Interviewer: What chemical problem does this site on Arabidopsis thaliana chloroplastic thioredoxin M2 pose?

Designer: It mixes hydrophobic side chains with exposed backbone and a charged lysine. A binder has to cover the greasy surface while giving the polar groups partners in place of the water it displaces. Every structure and binding effect discussed here is a computed prediction, not a measurement.

Interviewer: The target's thioredoxin domain is: CEAQETTTDIQVVNDSTWDSLVLKATGPVVVDFWAPWCGPCKMIDPLVNDLAQHYTGKIKFYKLNTDESPNTPGQYGVRSIPTIMIFVGGEKKDTIIGAVPKTTLTSSLDKFLP

The starting design, a 72-residue minibinder, is: SREEVRELMEFTRDPLRKFKGSDEEIRSVIRHQYRLLREQYGVSRREARRLLYEYAGDFLRDYLDEVFAELQ

Computed backbone of the complex, before any changes:
Amino acid sequence: CEAQETTTDIQVVNDSTWDSLVLKATGPVVVDFWAPWCGPCKMIDPLVNDLAQHYTGKIKFYKLNTDESPNTPGQYGVRSIPTIMIFVGGEKKDTIIGAVPKTTLTSSLDKFLP
Amino acid sequence: SREEVRELMEFTRDPLRKFKGSDEEIRSVIRHQYRLLREQYGVSRREARRLLYEYAGDFLRDYLDEVFAELQ
Repeated sequence: CEAQETTTDIQVVNDSTWDSLVLKATGPVVVDFWAPWCGPCKMIDPLVNDLAQHYTGKIKFYKLNTDESPNTPGQYGVRSIPTIMIFVGGEKKDTIIGAVPKTTLTSSLDKFLP
Repeated sequence: SREEVRELMEFTRDPLRKFKGSDEEIRSVIRHQYRLLREQYGVSRREARRLLYEYAGDFLRDYLDEVFAELQ
């Protein structure tokens, strides 16, 4: 049980897997829209990883690289990154824009716990 | 609100001190937090600048000077 060197990477979602992984998921899903050039995205990566671990078994986390998967960001109107979206039952329930505090994120996420 | 702004600034300070990015990545974070303060937290341009210098000026002063010179 070692978490000392790295955390498990959050699973990737892309344009081709969006429907199956996000829209057809049976529970709440969080998608982190990011890109490799995005400094603020890199700054919040540890926070997002901590949240994914905290909500294990309750909320599924994915990352979508907007450079590699441009169609989904366009479909959902993503104009800036980082952007975190919450989906339940295939519907977008919340959008959180920018590198914001953990409490801002958990306040929204906690609403979707059973 | 003032408490939400304080939470953002305290959040900004600690990750920025520990952030290991390129010069441009650091500047992009500063620009991002400035924009976030103005656009989502309703903070005036002058106050957003003041807050960033207050919370990060002790370790990011040169970057702050560069960013705000460009925003003029």

How do they meet?

Designer: The binder's first helix lays Leu8, Phe11, Pro15 and Leu16 across a nonpolar patch that includes target Met43, Leu47, Val100 and Pro101, with binder Phe19 following in a loop. On the second helix, Glu25 forms a salt bridge with target Lys42, and Val29 and Leu36 add packing. Binder His32 and Gln33 hydrogen-bond to the target backbone at Ala99, and Gln40 does so at Ile97. This design is our initial reference, the running best against which a variant is judged.

Interviewer: What happens with Val29→Ile, Gln40→Asn and Tyr63→Asp together?

Designer: Predicted binding is about the same, so the reference stays. Ile29 covers target Gly39, Pro40 and Met43, as valine does. The shorter Asn40 loses the hydrogen bond to target Ile97 and only grazes it, while position 63, on the fourth helix, makes no lasting contact. Opposing effects could be cancelling here.

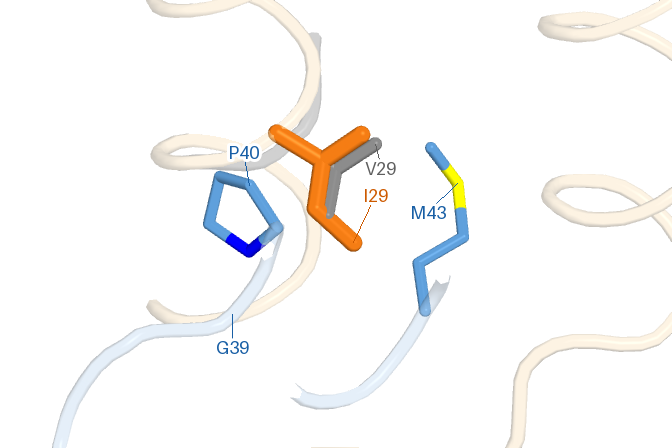
Val29→Ile beside target Gly39, Pro40 and Met43, with the old side chain gray, the new one orange and target residues blue. These views use one predicted model apiece and draw its polar contacts as dashes; the text goes by what most predictions agree on, which may be fewer bonds.

Interviewer: And Val29→Ile alone?

Designer: It is predicted to strengthen binding and is carried forward. The residue still meets target Gly39, Pro40 and Met43, so its extra carbon probably fills the same space more snugly. That suggests the other two substitutions in the previous variant, singly or together, offset a gain.

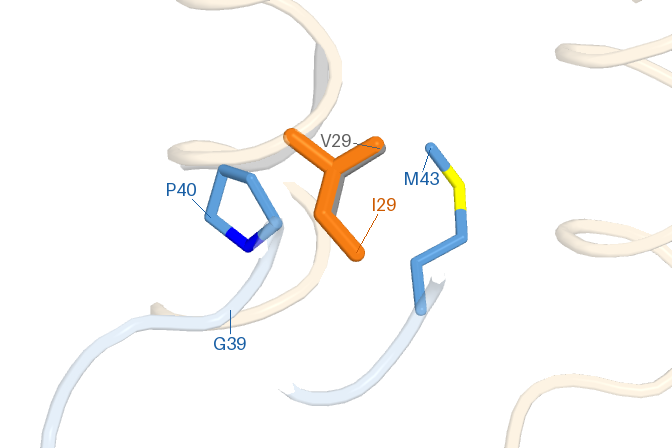
Val29→Ile with target Gly39, Pro40 and Met43.

Interviewer: What does Tyr63→Phe do?

Designer: It leaves predicted binding essentially unchanged and is not kept. Neither ring steadily engages the target, so the removed hydroxyl has no evident partner there. Binder Phe19 and Glu25 lose some packing, without a clear cost.

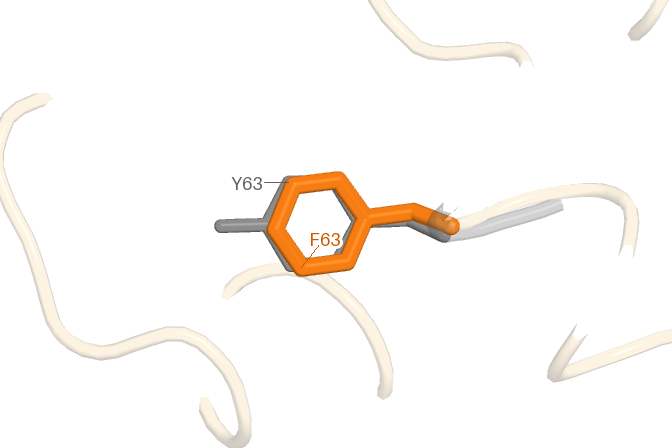
Tyr63→Phe, with no target residue near enough to draw.

Interviewer: How about His32→Ser with Leu36→Val, both on the second helix?

Designer: The pair is predicted to weaken binding, and the reference stands. His32 rests against target Pro40, Gly98 and Ala99 and hydrogen-bonds to the Ala99 backbone, whereas serine retains only the Pro40 contact. Val36 meets target Gly98 where leucine meets Val100, and the first helix loses some packing too. The shorter side chains seem to lack reach, though their effects cannot be separated.

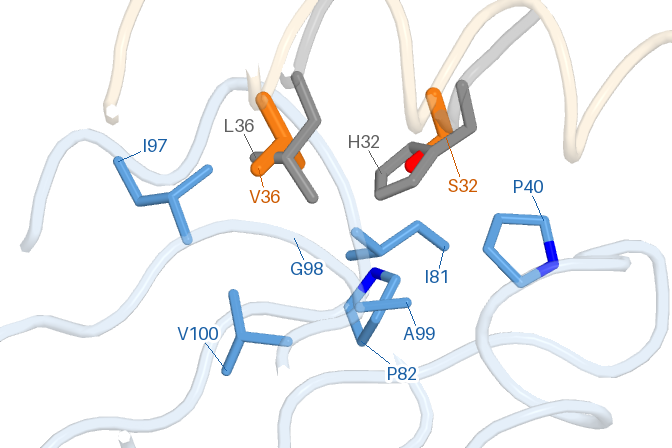
His32→Ser and Leu36→Val near target Pro40, Gly98, Ala99 and Val100.

Interviewer: What comes of Pro15→Phe, Phe19→Tyr and Glu66→Ala?

Designer: Together they are predicted to stabilize the complex greatly, and all three enter the reference. Phe15 reaches target Lys42 as well as the Met43 that proline touches. Tyr19 keeps Lys42 but gives up Met43, and position 66, on the fourth helix, stays clear of the target. The new ring could help, but so could simply removing proline, which lacks the amide hydrogen that helical hydrogen bonding uses. This variant cannot assign the credit.

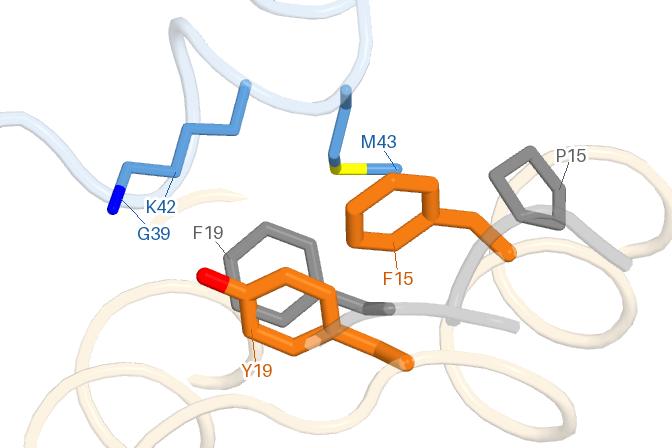
Phe19→Tyr and Pro15→Phe with target Gly39, Lys42 and Met43.

Interviewer: What about Leu8→Arg with His32→Glu?

Designer: This variant is predicted to destabilize the complex severely and is set aside. In the reference, Leu8 lies against target Pro101, and His32 touches target Pro40 and bonds to the Ala99 backbone. The variant has no reliably modelled arrangement, so its contacts are unknown. Placing charges against largely nonpolar surface is a plausible cause, since they must shed water for little return.

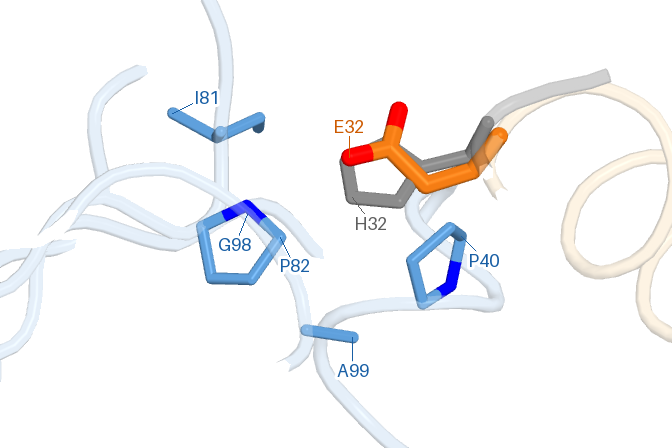
His32→Glu with target Pro40, Ile81, Pro82, Gly98 and Ala99.

Interviewer: And Glu25→Tyr with Gln33→Met?

Designer: They are predicted to weaken binding sharply, so neither is kept. Tyr25 hydrogen-bonds to the backbone of target Pro36 and leans on Trp37 and Lys42, but the salt bridge is gone. Met33 still touches target Met43 but loses glutamine's bond to the Ala99 backbone. Binder Phe11 also leaves target Leu47, Val100 and Pro101. The new contacts apparently cannot repay those losses.

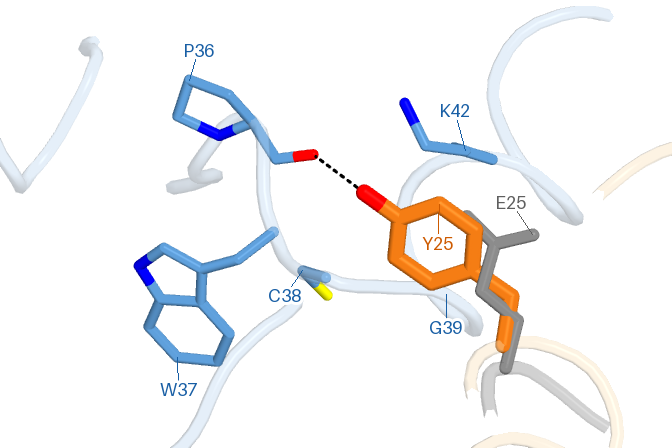
Glu25→Tyr with target Pro36, Trp37, Cys38, Gly39 and Lys42.

Interviewer: How does the combination of Phe15→Thr, Tyr19→Phe and Tyr63→His fare?

Designer: The complex is predicted to be about as stable as before, and the reference holds. Thr15 keeps target Met43 but not Lys42, Phe19 touches both, and His63 has no regular partner on the target. A large ring at binder position 15 thus looks dispensable, at least alongside Phe19.

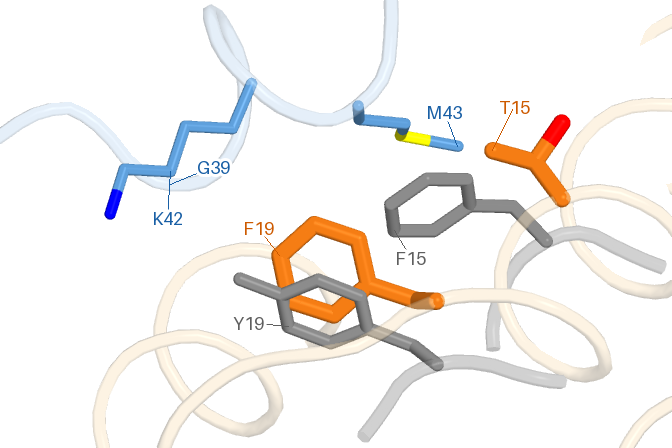
Tyr19→Phe and Phe15→Thr with target Gly39, Lys42 and Met43.

Interviewer: What of Phe15→Gly with Tyr19→Phe?

Designer: That pair is predicted to strengthen binding slightly, giving a new reference. Gly15 only brushes target Met43, while Phe19 adds Met43 to its Lys42 contact and binder Phe11 regains target Ile44 and Ala99. Less bulk may let these neighbors settle closer. With position 19 back to its starting residue, the earlier large gain probably reflects losing proline, though Glu66→Ala remains a possible contributor.

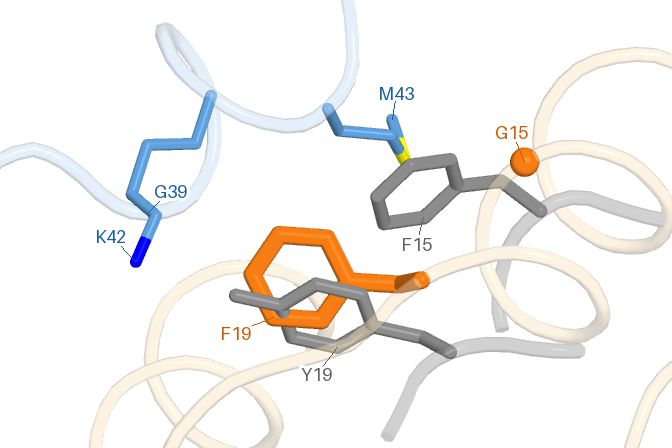
Tyr19→Phe and Phe15→Gly with target Gly39, Lys42 and Met43.

Interviewer: What follows from His32→Phe and Gln40→Leu?

Designer: They are predicted to destabilize the complex greatly, and the reference is retained. Phe32 keeps target Pro40 and Gly98 and adds Ile81 and Pro82, but its ring cannot reproduce histidine's hydrogen bond to Ala99. Leu40 loses the bond to target Ile97 and merely skims Ile97 and Val100. Extra hydrophobic contact seems a poor exchange for backbone hydrogen bonds, although either substitution could dominate.

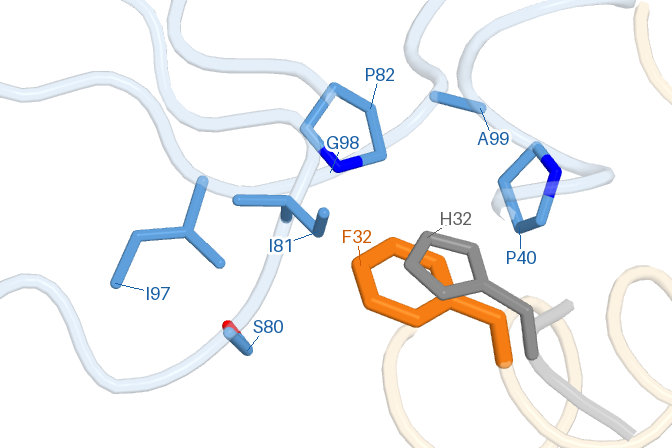
His32→Phe near target Pro40, Ile81, Pro82, Gly98 and Ala99.

Interviewer: How about Phe19→Tyr, Leu36→Val and Arg45→Lys?

Designer: This set is predicted to weaken binding and is dropped. The substituted residues' own contacts explain little: Tyr19 still meets target Lys42 and Met43, position 36 is marginal either way, and position 45, on the third helix, is off the interface. Elsewhere, binder Phe11 loses target Ile44 and Leu47 while binder Glu7 gains Pro101 and Thr103, which may indicate a less favorable seating of the first helix.

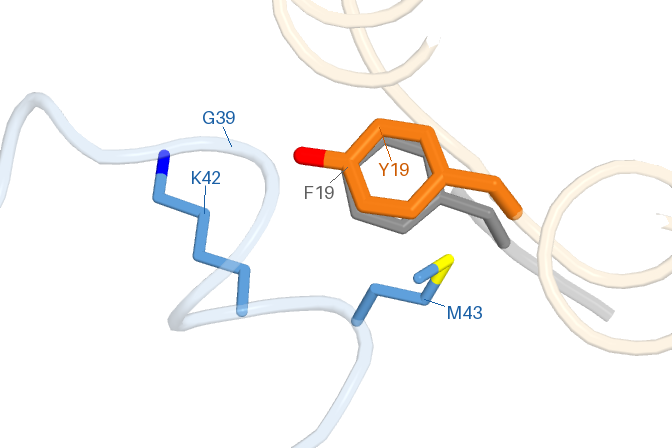
Phe19→Tyr with target Gly39, Lys42 and Met43.

Interviewer: What does Gly15→Trp do?

Designer: Predicted binding hardly moves, so glycine stays. Tryptophan lies against target Lys42 and Met43, where glycine offers almost nothing. However, binder Phe11 loses target Ile44 and Ala99, and binder Phe19 loses Lys42. Bulk here appears to redistribute packing among neighbors without a net benefit.

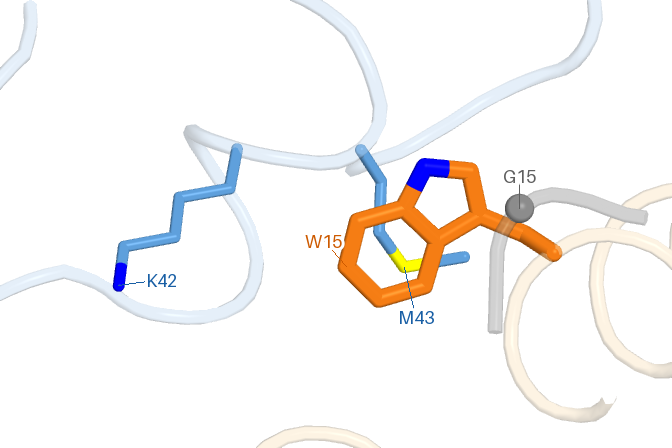
Gly15→Trp with target Lys42 and Met43.

Interviewer: And Lys20→Trp, in the binder's loop?

Designer: It is predicted to have little effect on the complex's stability and is not adopted. Both side chains make only glancing contact with target Lys42. A large hydrophobic ring presumably offers little unless it has a surface to lie against.

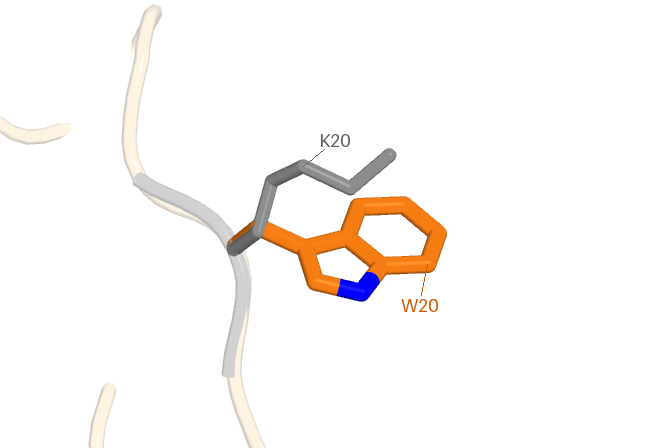
Lys20→Trp, with no target residue close enough to show.

Interviewer: What happens with Arg45→Lys and Asp65→Glu?

Designer: Binding is predicted to stay much the same, and the reference does not change. Both substitutions preserve charge, on the third and fourth helices, and neither position holds a contact with the target. A backbone hydrogen bond appears between binder Lys20 and target Lys42, with no evident benefit.

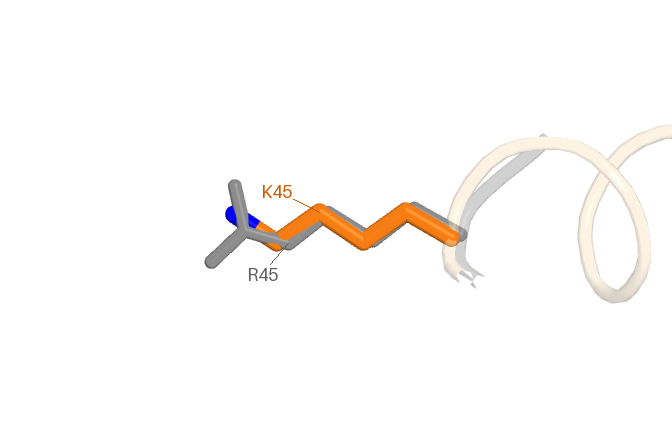
Arg45→Lys, with no target residue within drawing distance.

Interviewer: How do Ile29→Tyr and Gln40→Trp fare?

Designer: They are predicted to weaken binding drastically and are discarded. In the reference, Ile29 fits against target Gly39, Pro40 and Met43, and binder Gln40 bonds to the target's Ile97 backbone. No dependable bound structure emerges for the variant. The large rings may keep the second helix from seating, but there are no contacts to confirm that.

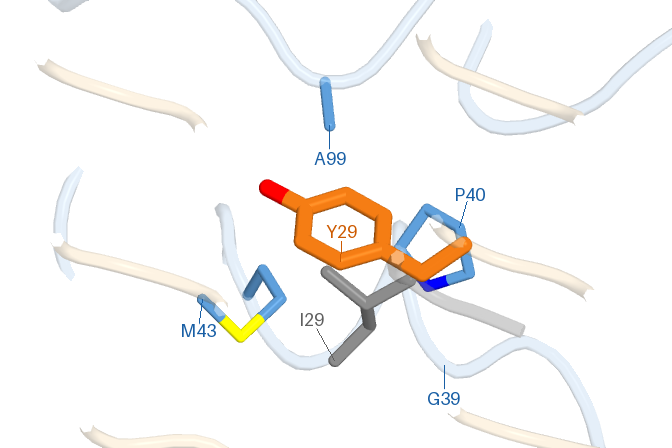
Ile29→Tyr with target Gly39, Pro40, Met43 and Ala99.

Interviewer: Which design is best overall?

Designer: The one carrying Pro15→Gly, Val29→Ile and Glu66→Ala relative to the start. Together these are predicted to strengthen binding greatly, and the interface is modelled with confidence.

Its sequence is: SREEVRELMEFTRDGLRKFKGSDEEIRSIIRHQYRLLREQYGVSRREARRLLYEYAGDFLRDYLDAVFAELQ

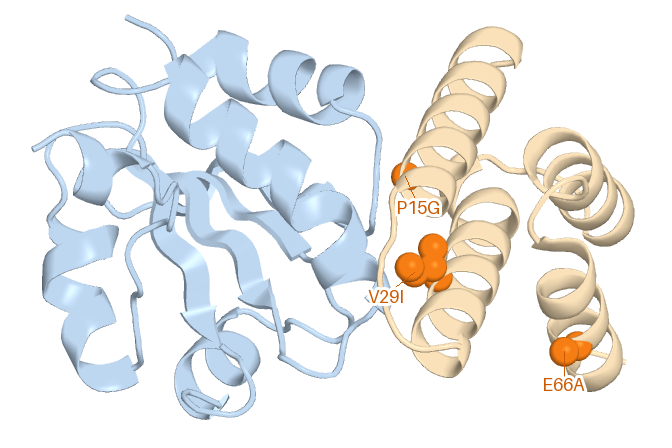
The whole final complex, with the target pale blue, the binder pale orange and side chains that differ from the start as orange spheres.

Interviewer: So what does this target want from a binder?

Designer: The predictions favor fitted hydrophobic packing alongside polar partners for the exposed backbone. Binder Phe11 spreads over target Met43, Ile44, Leu47, Ala99, Val100 and Pro101, flanked by binder Leu8 on Pro101 and Phe19 on Lys42 and Met43. Phe11 is never substituted, so its importance is inferred from contacts. At binder position 29, isoleucine in place of valine is the only gain traced to a single substitution.

On the polar side, they favor keeping binder His32 and Gln33 for the target's Ala99 backbone, Gln40 for its Ile97 backbone, and an acidic Glu25 opposite its Lys42. Binder position 15 accepts small or large residues, with proline apparently best avoided, and leucine is the safer choice at 36. Changes at 20, 45, 63 and 65 show no benefit.

The predictions disfavor charges at binder positions 8 and 32, large rings at 29 and 40, and trading hydrogen bonds or the salt bridge for hydrophobic bulk. Those warnings come from combined substitutions, so they apply more firmly to the combinations than to any one residue.